# Design review of an antibody Fv against a BrnT family toxin

Target, a bacterial BrnT family toxin: MEFEWDDDKAAANLRKHGVAFEDAVRVFFDPLAIREQDRVVDGEERWQIIGTIGGYTLLLVAHTTTDQNNGKELIRIISARKAEKIERRRYEAS

Starting antibody: VH: EVQLVESGGGLVQPGGSLRLSCAASGYTFRRYIINWVRQAPGKGLEWMGWIVPKNGKTIYADSVKGRFTFSLDTSKSTAYLQMNSLRAEDTAVYYCARQLSSDSIDYWGQGTLVTVSS VL: DIQMTQSPSSLSASVGDRVTITCKASQNILSFLAWYQQKPGKAPKALIYSASSLQSGVPYRFSGSGSGTDFTLTISSLQPEDFATYYCQQYYGFPWTFGQGTKVEIK

In silico complex, binder last:
Amino acid sequence: MEFEWDDDKAAANLRKHGVAFEDAVRVFFDPLAIREQDRVVDGEERWQIIGTIGGYTLLLVAHTTTDQNNGKELIRIISARKAEKIERRRYEAS
Amino acid sequence: EVQLVESGGGLVQPGGSLRLSCAASGYTFRRYIINWVRQAPGKGLEWMGWIVPKNGKTIYADSVKGRFTFSLDTSKSTAYLQMNSLRAEDTAVYYCARQLSSDSIDYWGQGTLVTVSS
Amino acid sequence: DIQMTQSPSSLSASVGDRVTITCKASQNILSFLAWYQQKPGKAPKALIYSASSLQSGVPYRFSGSGSGTDFTLTISSLQPEDFATYYCQQYYGFPWTFGQGTKVEIK
């Protein structure tokens, strides 16, 4: 897997949600993460992943995904925030 | 208070089988991944794979795939390593080690020695 | 497989010395690197995760740095209990792999 994001969006996300995109990457390495397609926006598939970044901190991360010619998945992080009560219940039930 | 206790090691002949246990206590078992790591005498560490207690998902390193099986008894907070078709190169101290989700390993058991010799 | 190469393989140092151990990954692993300490006849003990974060209860004389491919473990003032073998480990891609170890011995 490889990761990318817009630096201005990362800075805005940190100010708004207190979550750095560098930390949000860790969610993709949670073997218990719930990953699902959310919706299509302007012909682009949007995904959500619910997973942990360490300790007991649970995030919801919105992202896109593209298969690259080198065989690696490219993940673009759009937003990241702490999970809400409903999302935590889904994660813990799975 | 966290404890991981491996047991079941011993002397076994080549081609034999052995089952190791990893008894966990002092934490919520289903929240942590159990890794198996081995260390041949005088050598470095080799990751063998993991098992996820929450859903039973496994990943095996190529060196052990097909010969070794990870399993769980969640009611006993215990992970198992079934080793079949043992070879001399499987002689090692076997560790279980816990990991919280995407974190690294944070706690190791004391290890149990397996010796494969005629 | 991602190869992890440690330098040096061994070193001798005196109590109070600053000790630096390096670990190089064969490809970019971001900050998915951990450091472990192992004393003879004992299980490994976790020191550092995420390249630079200390595990709970680890003395502040231990520090980690680096990202991408080049990583460093530093012991700012070596203590008698720090004589051990140190391993780096990547947890970015399967199979997870360890460096070959660096033995720190008393001079």

The starting design covered a site spanning helical Arg26, the Asp30–Leu32 loop, the strand and loop from Thr52 to Tyr56, and the toxin's C-terminal end. Numbering is sequential along each chain. All structures and effects on binding were computed, and none was tested experimentally. Each variant was compared with the parent, the best design up to that point.

## Light-chain Phe32Asp

This variant was far inferior to the parent by the score. Light-chain Phe32 had rested against target Val25, Arg26 and Phe29, whereas the aspartate gave no reliable pose. A short, charged side chain probably could not replace that nonpolar contact, even beside an arginine.

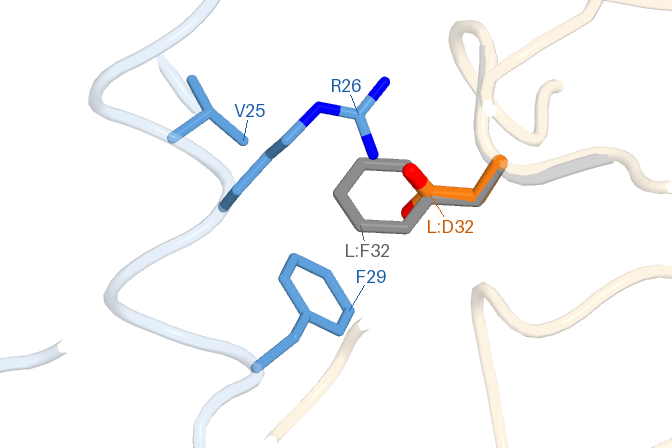
Light-chain Phe32Asp, overlaid on the parent's pose near target Val25, Arg26 and Phe29, with the old side chain gray, the new one orange and target residues blue. Throughout, dashed lines are the polar contacts of just the one model drawn; a bond that most other predictions lack is treated as absent in the text.

## Heavy-chain Pro53Thr and light-chain Phe32Ile

The pair came out about level in the prediction and was not kept. Light-chain Ile32 still packed against target Arg26 but lost Val25 and Phe29, suggesting that a smaller hydrophobic group could suffice. Neither residue at heavy-chain 53 made steady contact.

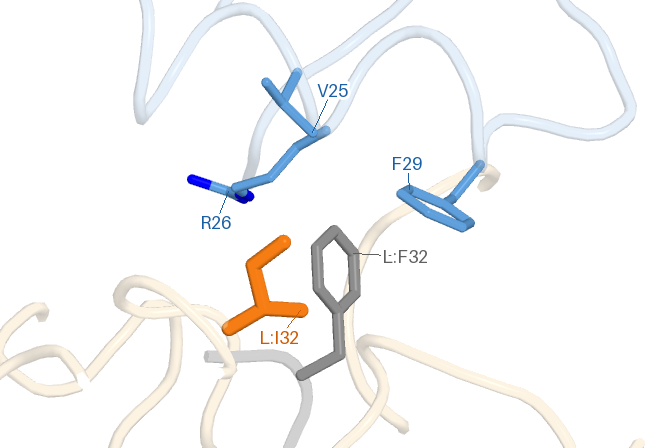
Light-chain Phe32Ile with target Val25, Arg26 and Phe29.

## Heavy-chain Tyr32Phe and Ile33Phe

These changes came out behind in the prediction, with no dependable pose. Heavy-chain Tyr32 had hydrogen-bonded to target Tyr56, and heavy-chain Ile33 had packed against target Pro31. The missing hydroxyl, the added bulk at 33, or both may have been responsible.

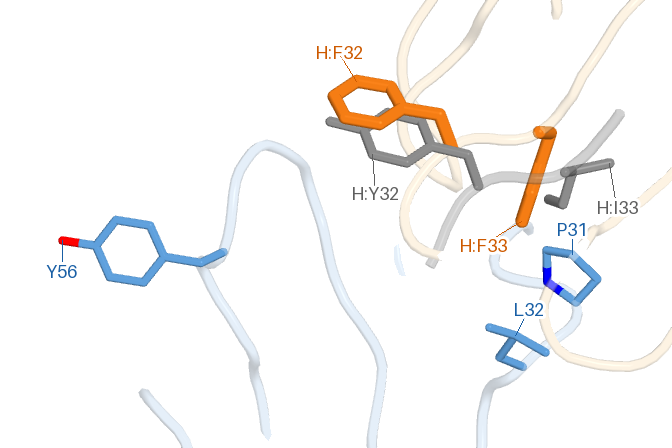
Heavy-chain Tyr32Phe and Ile33Phe with target Pro31, Leu32 and Tyr56.

## Heavy-chain Leu100His and Ser102Asp

By the score, this variant was inferior, and its pose was uncertain. Heavy-chain Leu100 had touched target Gly55, while heavy-chain Ser102 had hydrogen-bonded to the backbone of target Arg26 and Thr52. Aspartate normally cannot donate such bonds, though histidine's share was not separated.

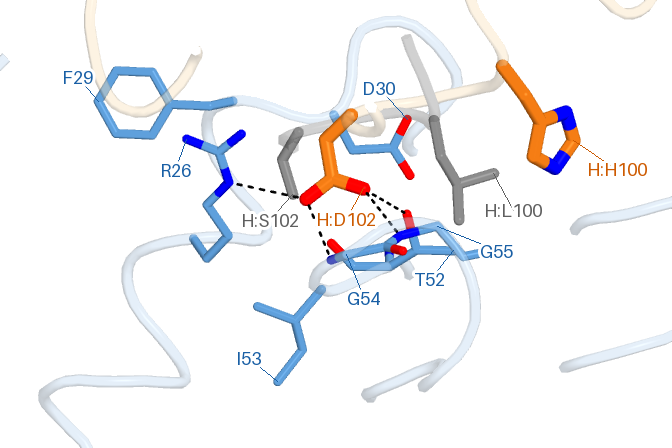
Heavy-chain Leu100His and Ser102Asp with target Arg26, Asp30, Thr52 and Gly55.

## Heavy-chain Pro53Ser and Ser101Pro

This combination came out ahead in the prediction and became the parent. Heavy-chain Ser101 had packed against target Asp30 and hydrogen-bonded to Thr52; proline only grazed these and nearby residues. Heavy-chain 53 still made no steady contact. Heavy-chain Ser102 gained packing against target Ile53, while hydrogen bonds to the target's Tyr91 and Glu92 backbone disappeared. The contacts did not explain the gain, which may have reflected either loop's shape.

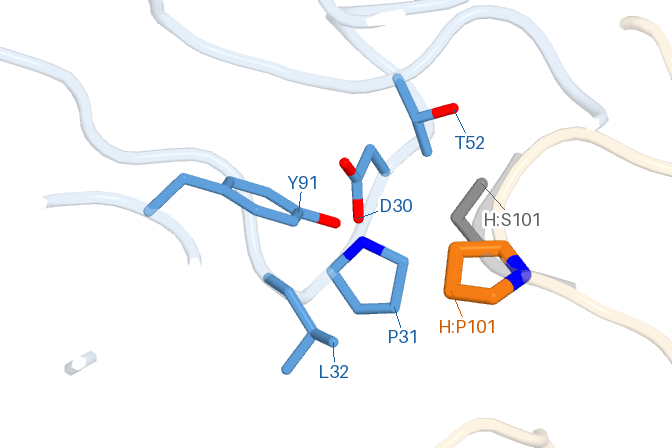
Heavy-chain Ser101Pro with target Asp30, Pro31, Leu32 and Thr52.

## Light-chain Gly93Arg

The arginine variant was inferior by the score. It reached target Phe3 and Phe29, where glycine had made no steady contact, and the light chain gained contacts with target Glu22, Asp23 and Val25. However, heavy-chain Ser102 lost its packing and hydrogen bond to the backbone at target Arg26, apparently a poor exchange.

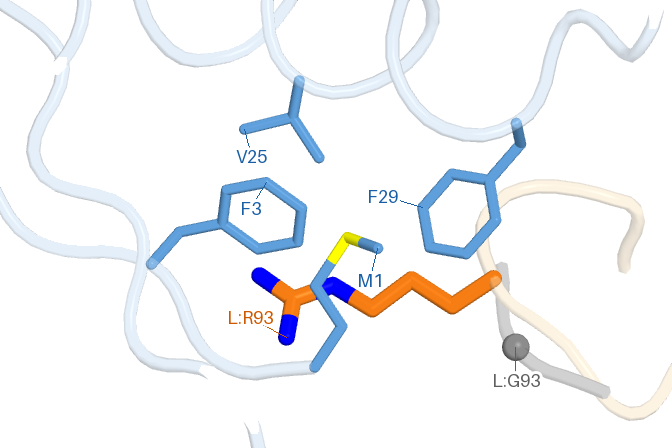
Light-chain Gly93Arg with target Phe3, Val25 and Phe29.

## Heavy-chain Arg31Lys and light-chain Tyr92Phe

The prediction barely distinguished this pair from the parent, which stayed. Heavy-chain Lys31 lost the arginine's faint contact with target Tyr56. Light-chain Phe92 packed against target Phe3, which tyrosine had only brushed, so the hydroxyl seemed dispensable here.

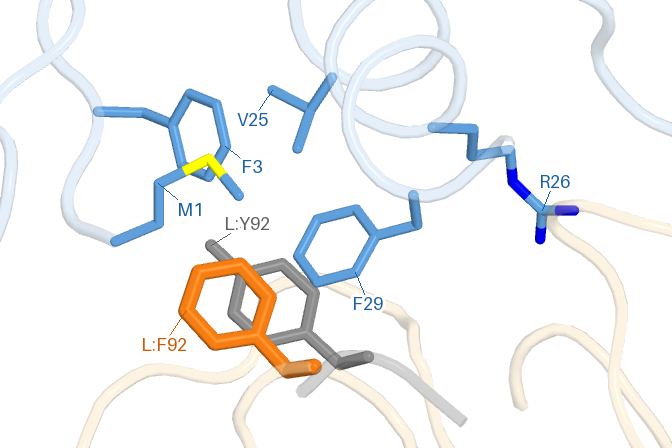
Light-chain Tyr92Phe with target Phe3 and Phe29.

## Heavy-chain Asn55Ala and Asp103Gly

Together these came out behind in the prediction. Heavy-chain Asp103 had packed against target Gly54 and hydrogen-bonded to the Gly55 backbone; glycine kept only a faint touch on Gly54. Heavy-chain Ala55 lost slight contacts with target Pro31 and Leu32, and heavy-chain Ser102 rearranged its contacts. Losing the aspartate's bond was a plausible but unisolated cause.

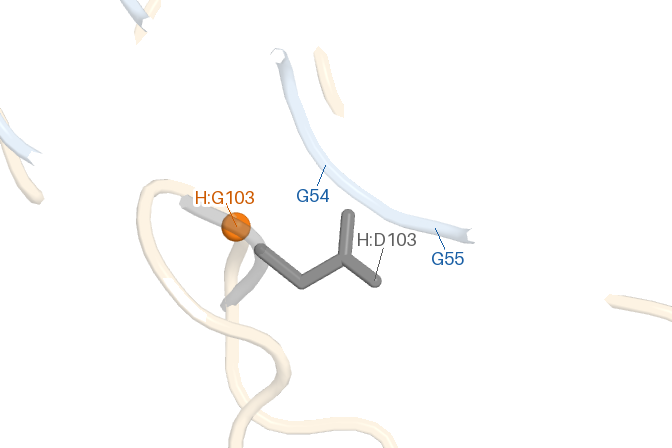
Heavy-chain Asp103Gly with target Gly54 and Gly55.

## Light-chain Leu30Lys and Tyr92Phe

The score rated this variant inferior. Light-chain Lys30 formed a salt bridge with target Asp23 and a hydrogen bond to the Glu22 backbone, where leucine had made no steady contact. The light-chain Phe92 backbone bonded to target Arg26, but heavy-chain Ser102 again lost contacts there. Because Tyr92Phe had been tolerated earlier, lysine was the likelier cause.

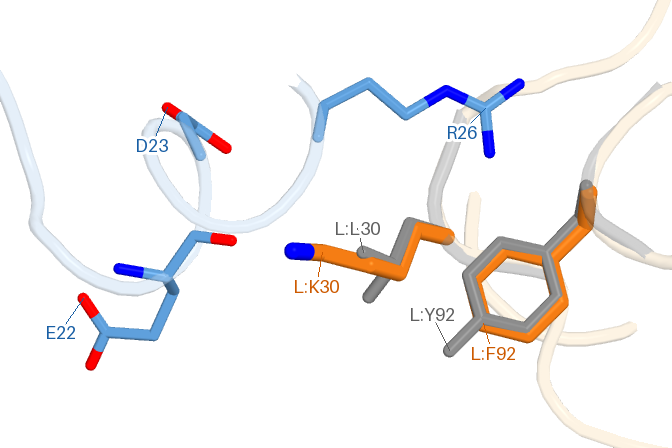
Light-chain Leu30Lys and Tyr92Phe with target Glu22, Asp23 and Arg26, the parent overlaid on the new pose.

## Heavy-chain Ser102Asp

On its own, this change came out far behind in the prediction and yielded no trustworthy pose. The serine had packed against target Arg26, Thr52 and Ile53 and hydrogen-bonded to the Arg26 and Thr52 backbone. A larger, negative group probably fitted badly against backbone carbonyls and near target Asp30.

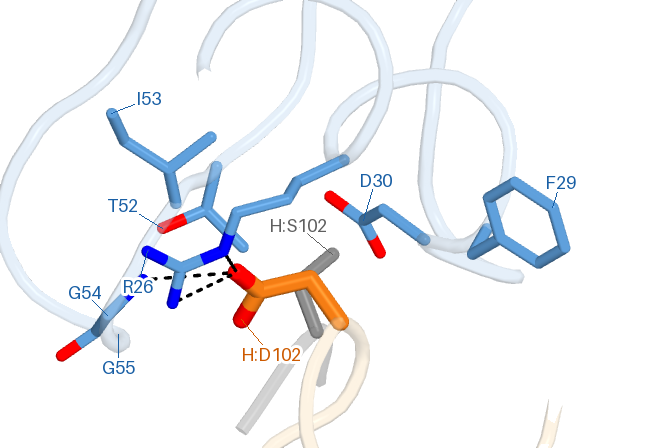
Heavy-chain Ser102Asp with target Arg26, Asp30, Thr52 and Ile53.

## Heavy-chain Asn55Ile and Leu100Tyr

This pair was superior by the score and was carried forward. Heavy-chain Ile55 turned a glancing contact into packing against target Leu32. Heavy-chain Tyr100 lay against target Thr52, Gly54 and Tyr56, where leucine had only skimmed Gly55. Heavy-chain Tyr32 also regained its hydrogen bond to target Tyr56. Fuller packing at either position could explain the gain.

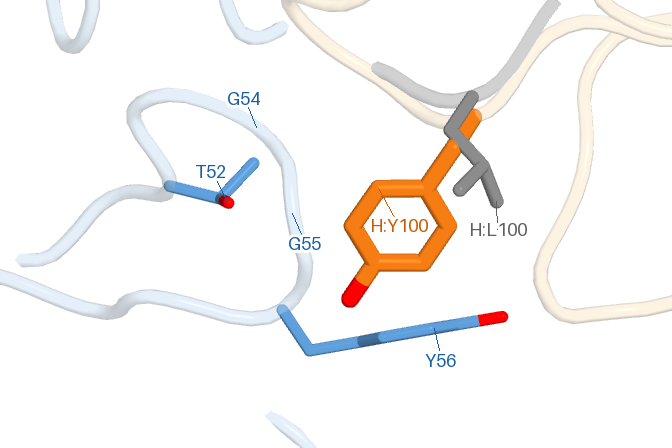
Heavy-chain Leu100Tyr with target Thr52, Gly54, Gly55 and Tyr56.

## Light-chain Phe32Tyr

With tyrosine here, the design came out ahead in the prediction and replaced the parent. The ring kept target Arg26, gave up Phe29 and gained a hydrogen bond to the Ile53 backbone. The pose shifted: light-chain Tyr92 engaged target Arg26 and heavy-chain Pro101 packed against target Leu32, which heavy-chain Ile55 left. Tyrosine probably combined the packing that phenylalanine and isoleucine offered with a well-placed hydroxyl.

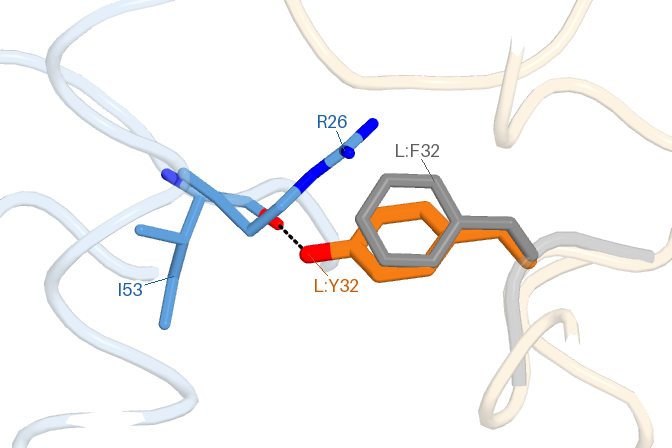
Light-chain Phe32Tyr with target Arg26 and Ile53, the parent overlaid on the new pose.

## Heavy-chain Ser102Gly and light-chain Trp96Ile

These changes were inferior by the score. Heavy-chain Gly102 lost the serine's hydrogen bond to the target Thr52 backbone and barely met the strand, and heavy-chain Ile33 left target Pro31. Light-chain 96 made no steady contact in either form, making glycine the more direct suspect.

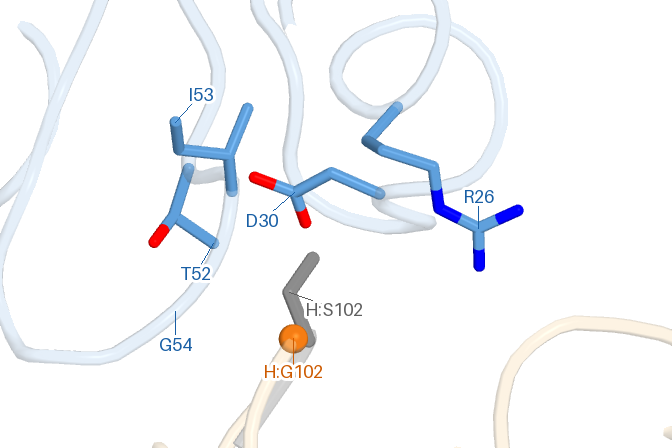
Heavy-chain Ser102Gly with target Thr52, Ile53 and Gly54.

## Heavy-chain Ile33Val and Ser102Gly

The prediction put this variant far behind. The shorter heavy-chain Val33 scarcely reached target Pro31, and heavy-chain Gly102 traded the strand contacts for a backbone hydrogen bond to target Arg26. New light-chain contacts with target Glu22 and Asp23 evidently did not compensate for the trimmed side chains.

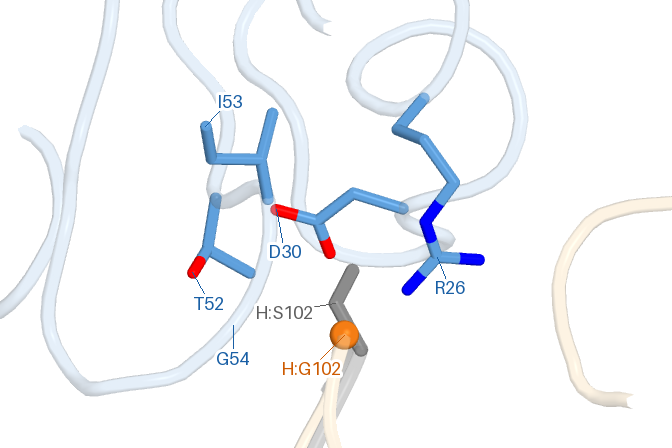
Heavy-chain Ser102Gly with target Arg26, Thr52 and Ile53.

## Light-chain Ser31Lys and Trp96Ile

This pair was roughly equal by the score and was not adopted. Light-chain Lys31 made a salt bridge with target Asp23, where serine had no steady contact, but light-chain Tyr92 lost target Arg26. Light-chain Ile96 stayed off the target, and its tolerance here further implicated heavy-chain Ser102Gly in their earlier pairing.

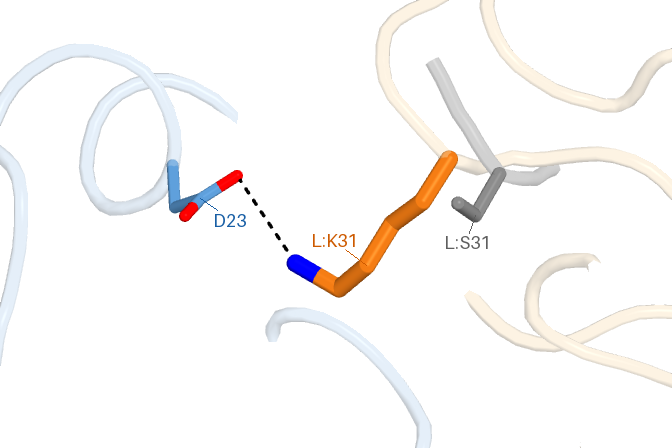
Light-chain Ser31Lys with target Asp23.

## Heavy-chain Arg30Thr and Pro101Val

The variant came out far behind in the prediction. Heavy-chain Thr30 lost the arginine's hydrogen bond to the target Ser94 backbone, and heavy-chain Val101 packed against target Thr52 instead of Leu32. Heavy-chain Ile33, Val52 and Lys54 lost packing on target Pro31 or Leu32, although heavy-chain Ile55 regained Leu32. Either change might have loosened the hold on this loop.

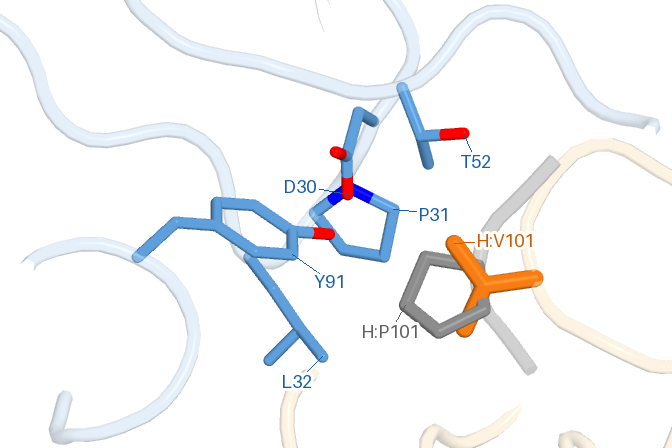
Heavy-chain Pro101Val with target Pro31, Leu32 and Thr52.

## The resulting design and what the predictions favored

Best design overall: VH: EVQLVESGGGLVQPGGSLRLSCAASGYTFRRYIINWVRQAPGKGLEWMGWIVSKIGKTIYADSVKGRFTFSLDTSKSTAYLQMNSLRAEDTAVYYCARQYPSDSIDYWGQGTLVTVSS VL: DIQMTQSPSSLSASVGDRVTITCKASQNILSYLAWYQQKPGKAPKALIYSASSLQSGVPYRFSGSGSGTDFTLTISSLQPEDFATYYCQQYYGFPWTFGQGTKVEIK

It carried heavy-chain Pro53Ser, Asn55Ile, Leu100Tyr and Ser101Pro with light-chain Phe32Tyr. It was far superior to the start by the score, with a confidently modeled interface.

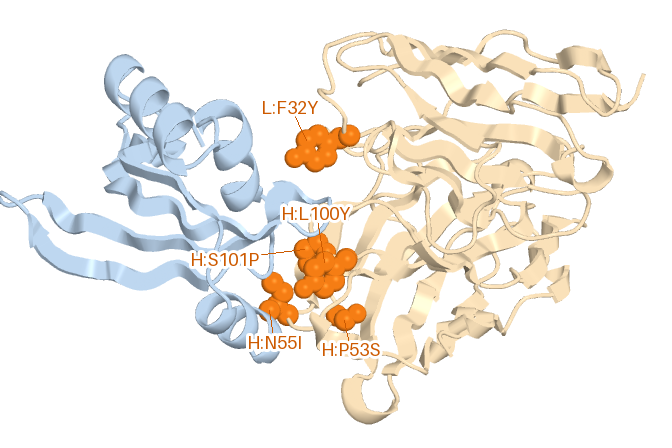
The final complex, with the target pale blue, the antibody pale orange and changed side chains as orange spheres.

The predictions favored nonpolar packing over target Pro31 and Leu32, supplied by heavy-chain Ile33, Trp50, Val52, Pro101 and the long side chain of Lys54. Heavy-chain Arg30 and Arg31 hydrogen-bonded to the target's C-terminal backbone. Heavy-chain Ile55 and Tyr100 arrived with an improvement but were not among the final model's main contacts.

Along target Thr52–Gly55, the models favored side chains that hydrogen-bonded to backbone: a small hydroxyl at heavy-chain 102, a carboxylate at heavy-chain 103 and tyrosine at light-chain 32. That tyrosine and light-chain Tyr92 also packed against target Arg26.

The clearest changes to avoid were aspartate at light-chain 32 or heavy-chain 102. Combinations that put glycine at heavy-chain 102 or 103, or resized heavy-chain Ile33, also fared poorly. No variant that added light-chain contacts with target Glu22 or Asp23, even a salt bridge, improved predicted binding.